The target is a polymerase beta nucleotidyltransferase domain-containing protein from an unclassified Oleiphilus, possibly just one domain of it: MNLAPSNKTIDALKSLSLKEASRIELVWLYGSQANHTADCASDYDLAIALHKECNQADKFIQDLEYQWSNNLDQNISIVDINSVPVPLAYNIIDLGTPLYIGNDLRLHSEEQRIWSLWSEYAHEHQQHYP

The starting design is a 92-residue minibinder: MKTLYEAYLDFLDDYAAAANGEEGALEKLEKSFKELKEFLEKTGNIKLDIAIGFLYRKLERGQAGSLSLILSYYELAAKFAREAVEEYYKNQ

Backbone model:
Amino acid sequence: MNLAPSNKTIDALKSLSLKEASRIELVWLYGSQANHTADCASDYDLAIALHKECNQADKFIQDLEYQWSNNLDQNISIVDINSVPVPLAYNIIDLGTPLYIGNDLRLHSEEQRIWSLWSEYAHEHQQHYP
Amino acid sequence: MKTLYEAYLDFLDDYAAAANGEEGALEKLEKSFKELKEFLEKTGNIKLDIAIGFLYRKLERGQAGSLSLILSYYELAAKFAREAVEEYYKNQ
């Protein structure tokens, strides 16, 4: 297996995301590849925001993981940003890198939704003193 | 001594200059936004701190890949800052 530097894989993921623009509005890279701590065996952890018209989202995501992993000869993991726990969603938008932004308005609406959820989560789980 | 309102106005002036494509305006805007953020933190509004902190980190890290996205983050910051300034002075 010829493991190229992450730049080539990232460029490919951007291109693949654009080809799916009818169903995907946003793609983030998060995890070790996003913070440059990855080694050659590390997964590419992706989060997506789907158009509201996308039917059978779970099957679509499973098919996408298989197709992109085979296409790139890499381990690609994909989650739906709207279906993950609040702490993960916040880490994705905060520490992750948007790879594909099909709609700036959708990006900011997701960010605001997650900020609101995080503020309530953080308040409930950071009620230690001081 | 600069007030929260003056920091807000300085930020808005710098945003307008950057949106008009004036040379050096983005560097000034970064500085005035950092100063505004420090004033906003003193208001103690946790939801505001989360939103403004997020916007600051995104802009500081340079993760926005285009001028259009950079300006959209600053526009969102201006919206939250306006709401916070209005709330602060309403309670004076």

The site is mostly helical, running from the target's Y90, I93 and D94 through a loop at G96 to H108, E111, Q112, W115, W118 and S119. The binder covers it with helices 3 and 4. All structures and effects described here come from computation, not experiment. Each design makes substitutions in the template, the best binder so far.

The first design combines K47H, I50M and Y73F, and it appears to impair binding severely. In the template, K47 rests on the target's S119, I50 lies against W115, W118 and S119, and Y73 packs on H108 and E111 while hydrogen bonding to E111. Phenylalanine cannot make that bond, but the variant has no reliable placement, and the three effects cannot be separated.

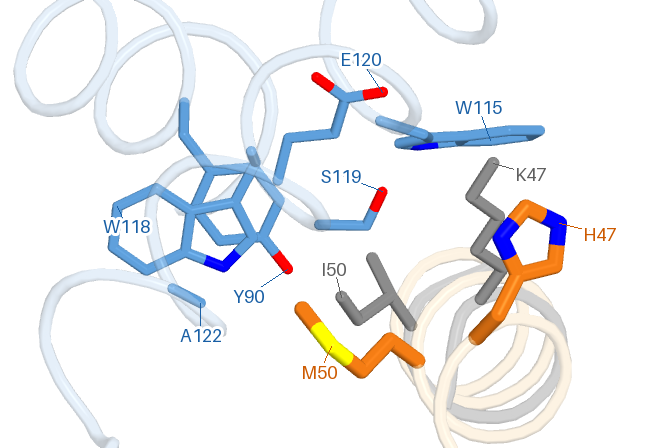
I50M and K47H overlaid on the template's pose near target W115, W118 and S119, with old side chains gray, new ones orange and target residues blue. Here and below, any dashes link polar atoms that lie close in one sampled model; the text counts only contacts that most of the models share.

Against the template, E30K, A51P and L71I are predicted to give a better binder, and all three are carried forward. Only position 51, in helix 3, touches the target, with proline packing on W115 as alanine did. Proline usually strains a helix, but its compact ring may suit the indole. The binder's K58 stops packing on target D94, and the contacts do not explain the gain.

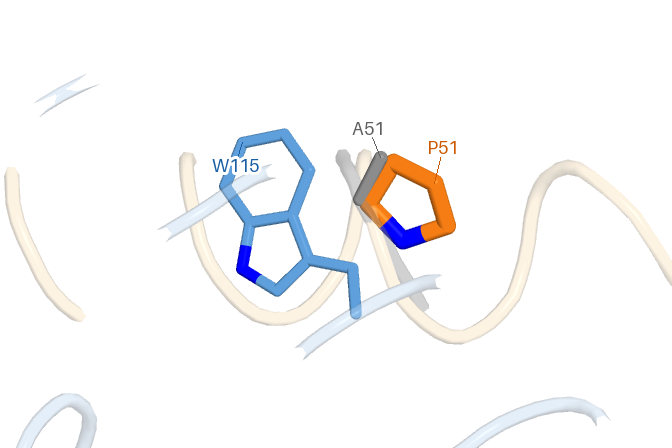
A51P beside target W115.

Following R57Q, R61K and L76K, the modeled complex is far less stable and has no dependable pose. The template's R57 and R61 both form salt bridges with target D94, and L76 packs on H108, Q112 and W115. Glutamine gives up a charge, lysine offers fewer hydrogen bonds than arginine, and L76K puts a charge into a packed patch. Any of these could be responsible.

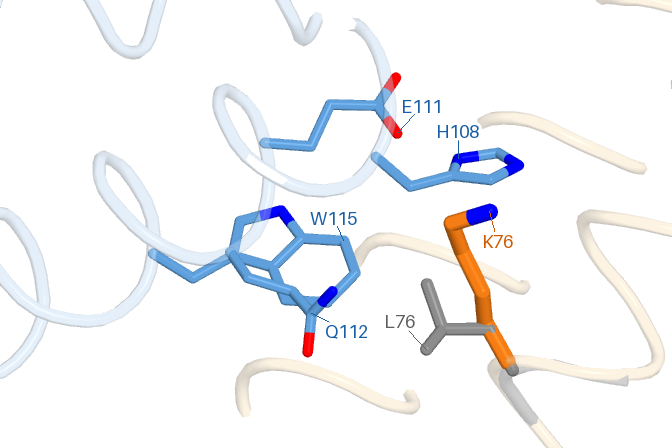
L76K overlaid on the template's pose, with target H108, E111, Q112 and W115.

There is reason to expect that Y73W alone makes binding much weaker. No trustworthy complex emerges. Tryptophan is still aromatic, but it is bulkier and its hydrogen-bond donor sits elsewhere, so it probably cannot reproduce tyrosine's fit against the target's H108 and E111.

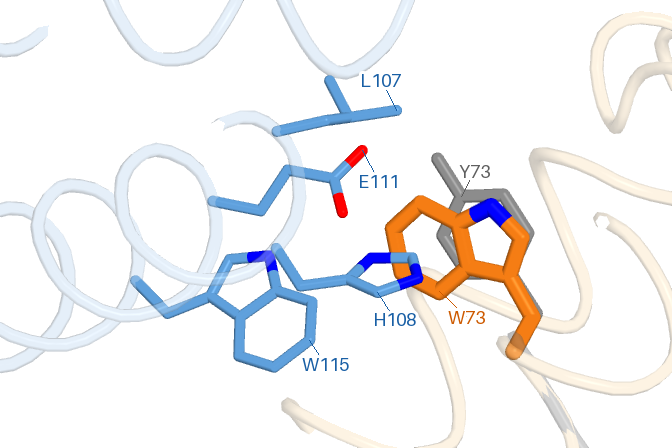
Y73W overlaid on the template's pose, with target L107, H108, E111 and W115.

Next come D49N and S66T, which appear to leave binding about the same. Neither position 49 in helix 3 nor position 66 in a loop has a lasting target contact, before or after. The binder's L76 loses its packing on target W115, and the template stays as it is.

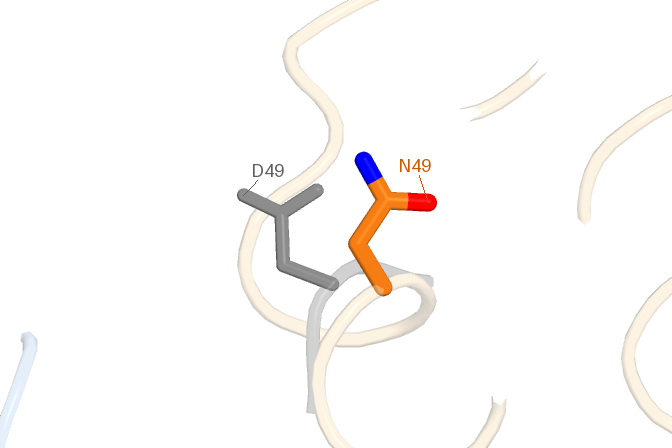
D49N, with no target residue close enough to draw.

I50T, K58R and F80A are predicted to leave a far poorer binder, one that cannot be placed with confidence. The template's I50 and F80 both pack on target W115, and I50 also reaches Y90, W118 and S119, so shrinking both plausibly strips away hydrophobic cover. Arginine might also disturb the hydrogen bond from K58 to the backbone of target I93.

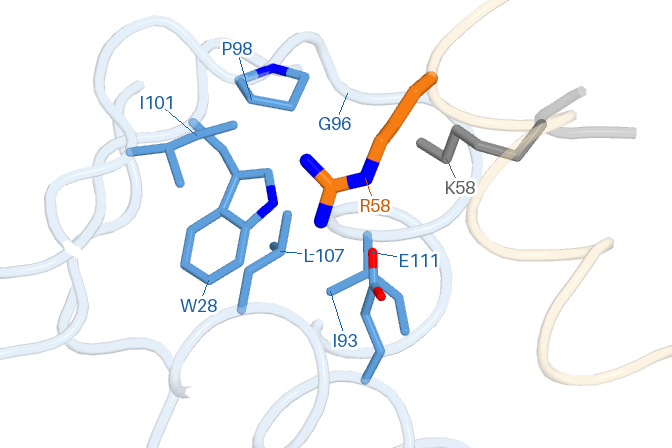
K58R overlaid on the template's pose, with target I93, G96, P98 and E111.

With I46L, P51W and K58R, the computed complex is much less stable. Its geometry is again uncertain. The binder's I46 has no regular target contact, whereas P51 sits against target W115, where a tryptophan may be too large. K58R has now appeared in two unfavorable designs, but never alone.

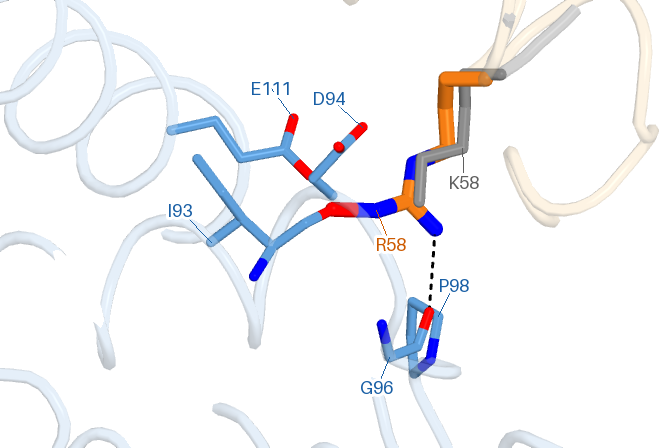
K58R near target I93, D94, G96 and E111.

The combination R57T, Y73N and K79Y is expected to make binding far weaker. No convincing pose is found. Threonine and asparagine are probably too short to replace R57's links to the target's Y90 and D94 and Y73's link to E111. The binder's K79 only grazes target Q112, so it has less to lose.

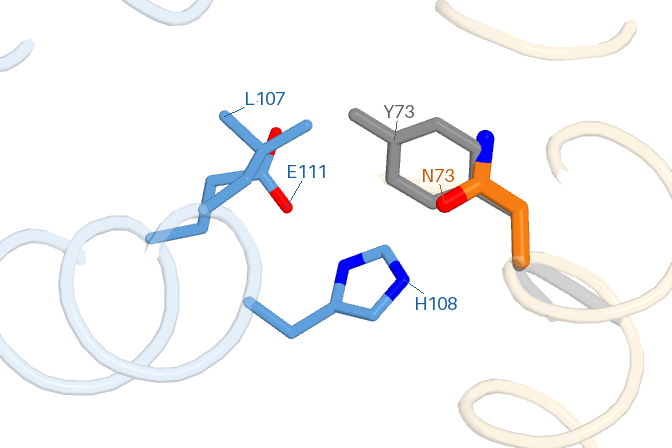
Y73N overlaid on the template's pose, with target L107, H108 and E111.

F54I is modeled on its own, and it appears to impair binding greatly. The template's F54 lies at the center of the interface, touching the target's Y90, I93, D94, E111 and W115, while the variant has no well-defined pose. Hydrophobicity alone seems insufficient here: a shorter, branched side chain probably cannot span what the flat ring does.

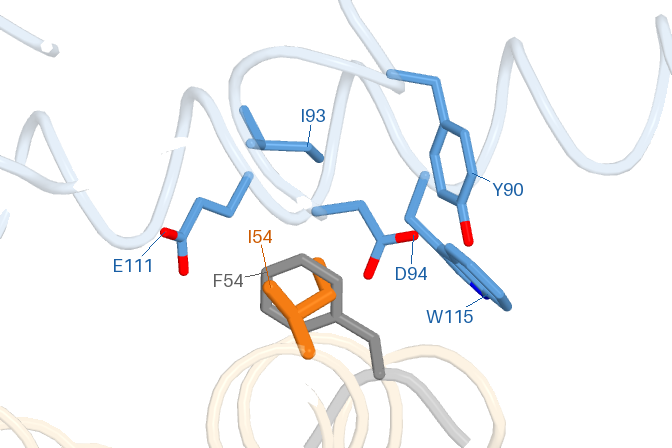
F54I among target Y90, I93, D94, E111 and W115.

L55E with Y73I is predicted to make a much poorer binder, with no settled position on the target. Glutamate brings a charge to where leucine packed on target W115, and isoleucine removes both the ring and the hydroxyl that met H108 and E111. Either could be costly.

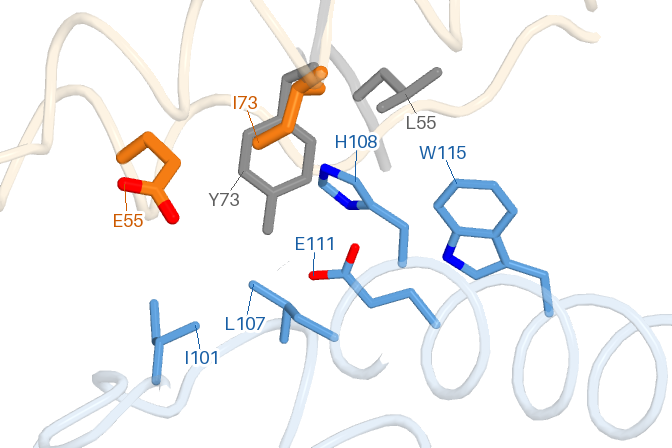
Y73I and L55E overlaid on the template's pose, with target H108, E111 and W115.

Following L55I and S66T, the modeled complex is more stable, and both join the template. Isoleucine keeps leucine's nonpolar contact with target W115, and the binder's K58 regains its packing on D94. T66 still makes no persistent contact. Since S66T was part of a neutral pair earlier, a better fit at 55 is the likelier cause, though it is not isolated.

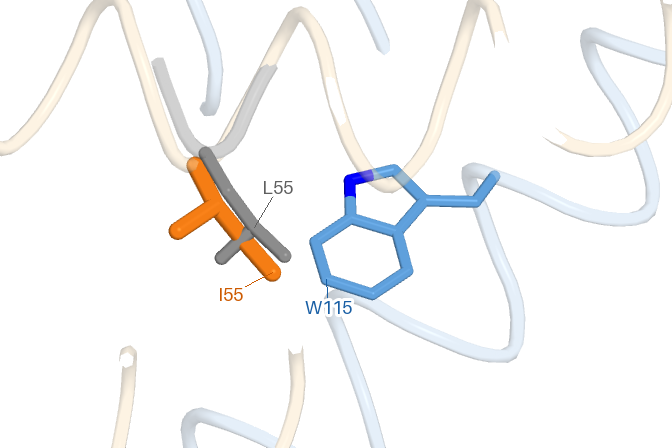
L55I beside target W115.

There is reason to expect that D49N, now by itself, makes binding stronger, and it is kept. Neither side chain engages the target steadily, and the binder's I50 even loses its packing on target Y90, so the contacts offer no explanation. D49N with S66T was neutral before L55I, which suggests that the benefit depends on context.

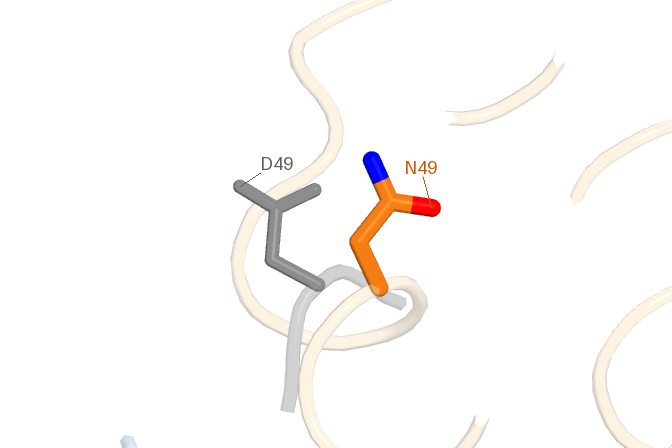
D49N, with no target residue within drawing range.

The single substitution R57F appears to impair binding sharply. Arginine hydrogen bonds to target Y90 and forms a salt bridge with D94, whereas phenylalanine holds no stable contact. The binder's K58 also loses its packing on D94, and both K58 and Q63 lose hydrogen bonds to the backbone of target G96. The arginine seems to anchor this whole polar edge.

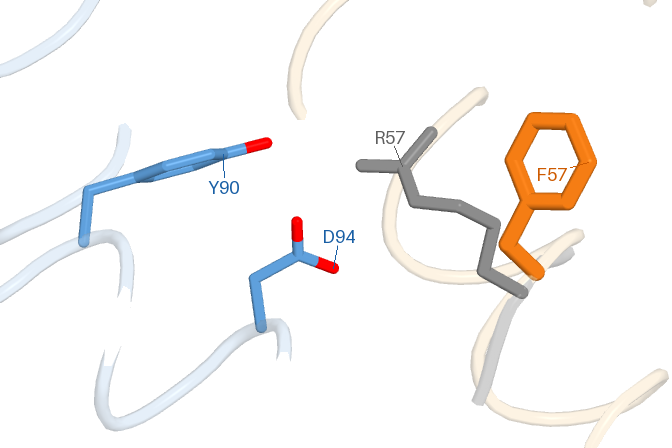
R57F with target Y90 and D94.

Against the template, F54M, R57F and S72R are predicted to give a far poorer binder. There is no credible pose to inspect, and R57F could account for the decline by itself. Methionine also removes the central ring, and arginine replaces the small serine that hydrogen bonds to target H108, but their own costs are unknown.

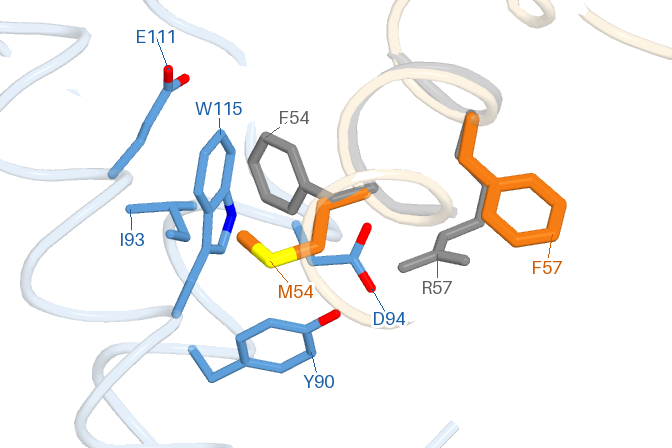
F54M and R57F overlaid on the template's pose, with target Y90, I93, D94, E111 and W115.

With K47A, F54Y and F80Y, the computed complex is more stable, and this becomes the template. The binder's Y54 keeps the ring's packing and adds hydrogen bonds to the target's E111 and I93 backbone. Y80 stays on W115 and gains a hydrogen bond to Q112, against which the binder's L76 now packs too. Position 47 only brushes target S119 either way. The added hydroxyls are a plausible explanation, though the three substitutions share the credit.

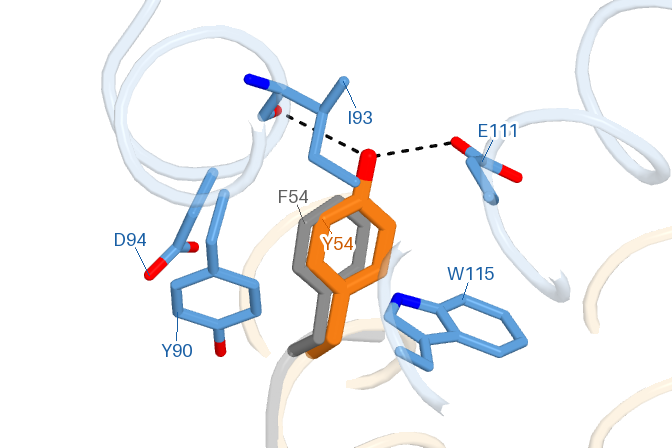
F54Y among target Y90, I93, D94, E111 and W115.

P51D, R57Y and Y73F are expected to make binding much weaker. The placement is unreliable, but the chemistry suggests three liabilities: aspartate puts a charge against target W115, tyrosine cannot form the salt bridge to D94, and phenylalanine lacks the hydroxyl for E111.

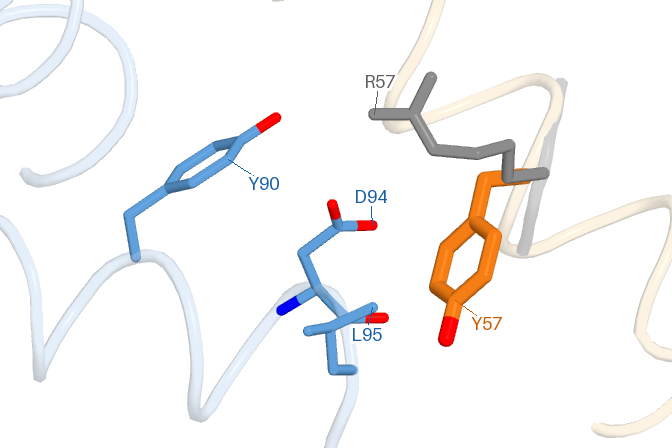
R57Y overlaid on the template's pose, with target Y90, D94 and L95.

The best design overall carries E30K, K47A, D49N, A51P, F54Y, L55I, S66T, L71I and F80Y. It has a confidently modeled interface and is predicted to bind far better than the starting design: MKTLYEAYLDFLDDYAAAANGEEGALEKLKKSFKELKEFLEKTGNIALNIPIGYIYRKLERGQAGTLSLIISYYELAAKYAREAVEEYYKNQ

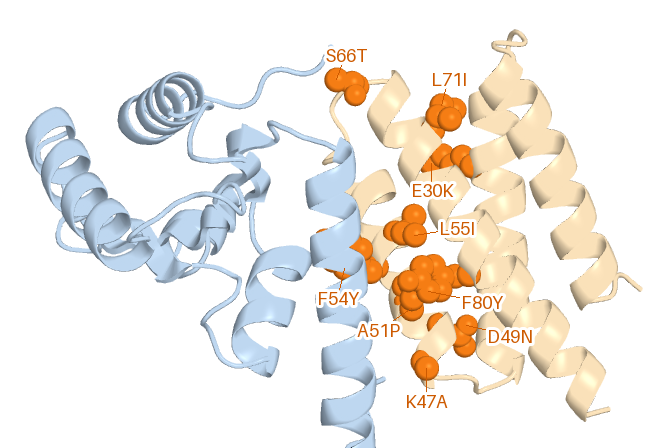
The final complex, with the target pale blue, the binder pale orange and side chains that differ from the start as orange spheres.

For this target, the predictions favor nonpolar cover around W115, supplied by the binder's I50, P51, I55, L76 and the ring at 80. They favor aromatic rings at binder positions 54 and 73, with tyrosine preferred at 73 and present at 54 and 80 in the best design, where the hydroxyls reach the target's E111, I93 backbone and Q112. Around target D94 they favor positive charge, with arginine at 57 best supported and K58 and R61 alongside. The binder's Q63, L69 and S72 complete the rim at the target's G96 and P98, D104 and L107, and H108, respectively.

The clearest things to avoid are isoleucine at binder position 54, tryptophan at 73 and phenylalanine at 57, each predicted to be very damaging alone. Charges beside target W115, a bulky residue at binder position 51 and smaller side chains at 50 and 80 also look unfavorable, although that evidence comes only from combined substitutions.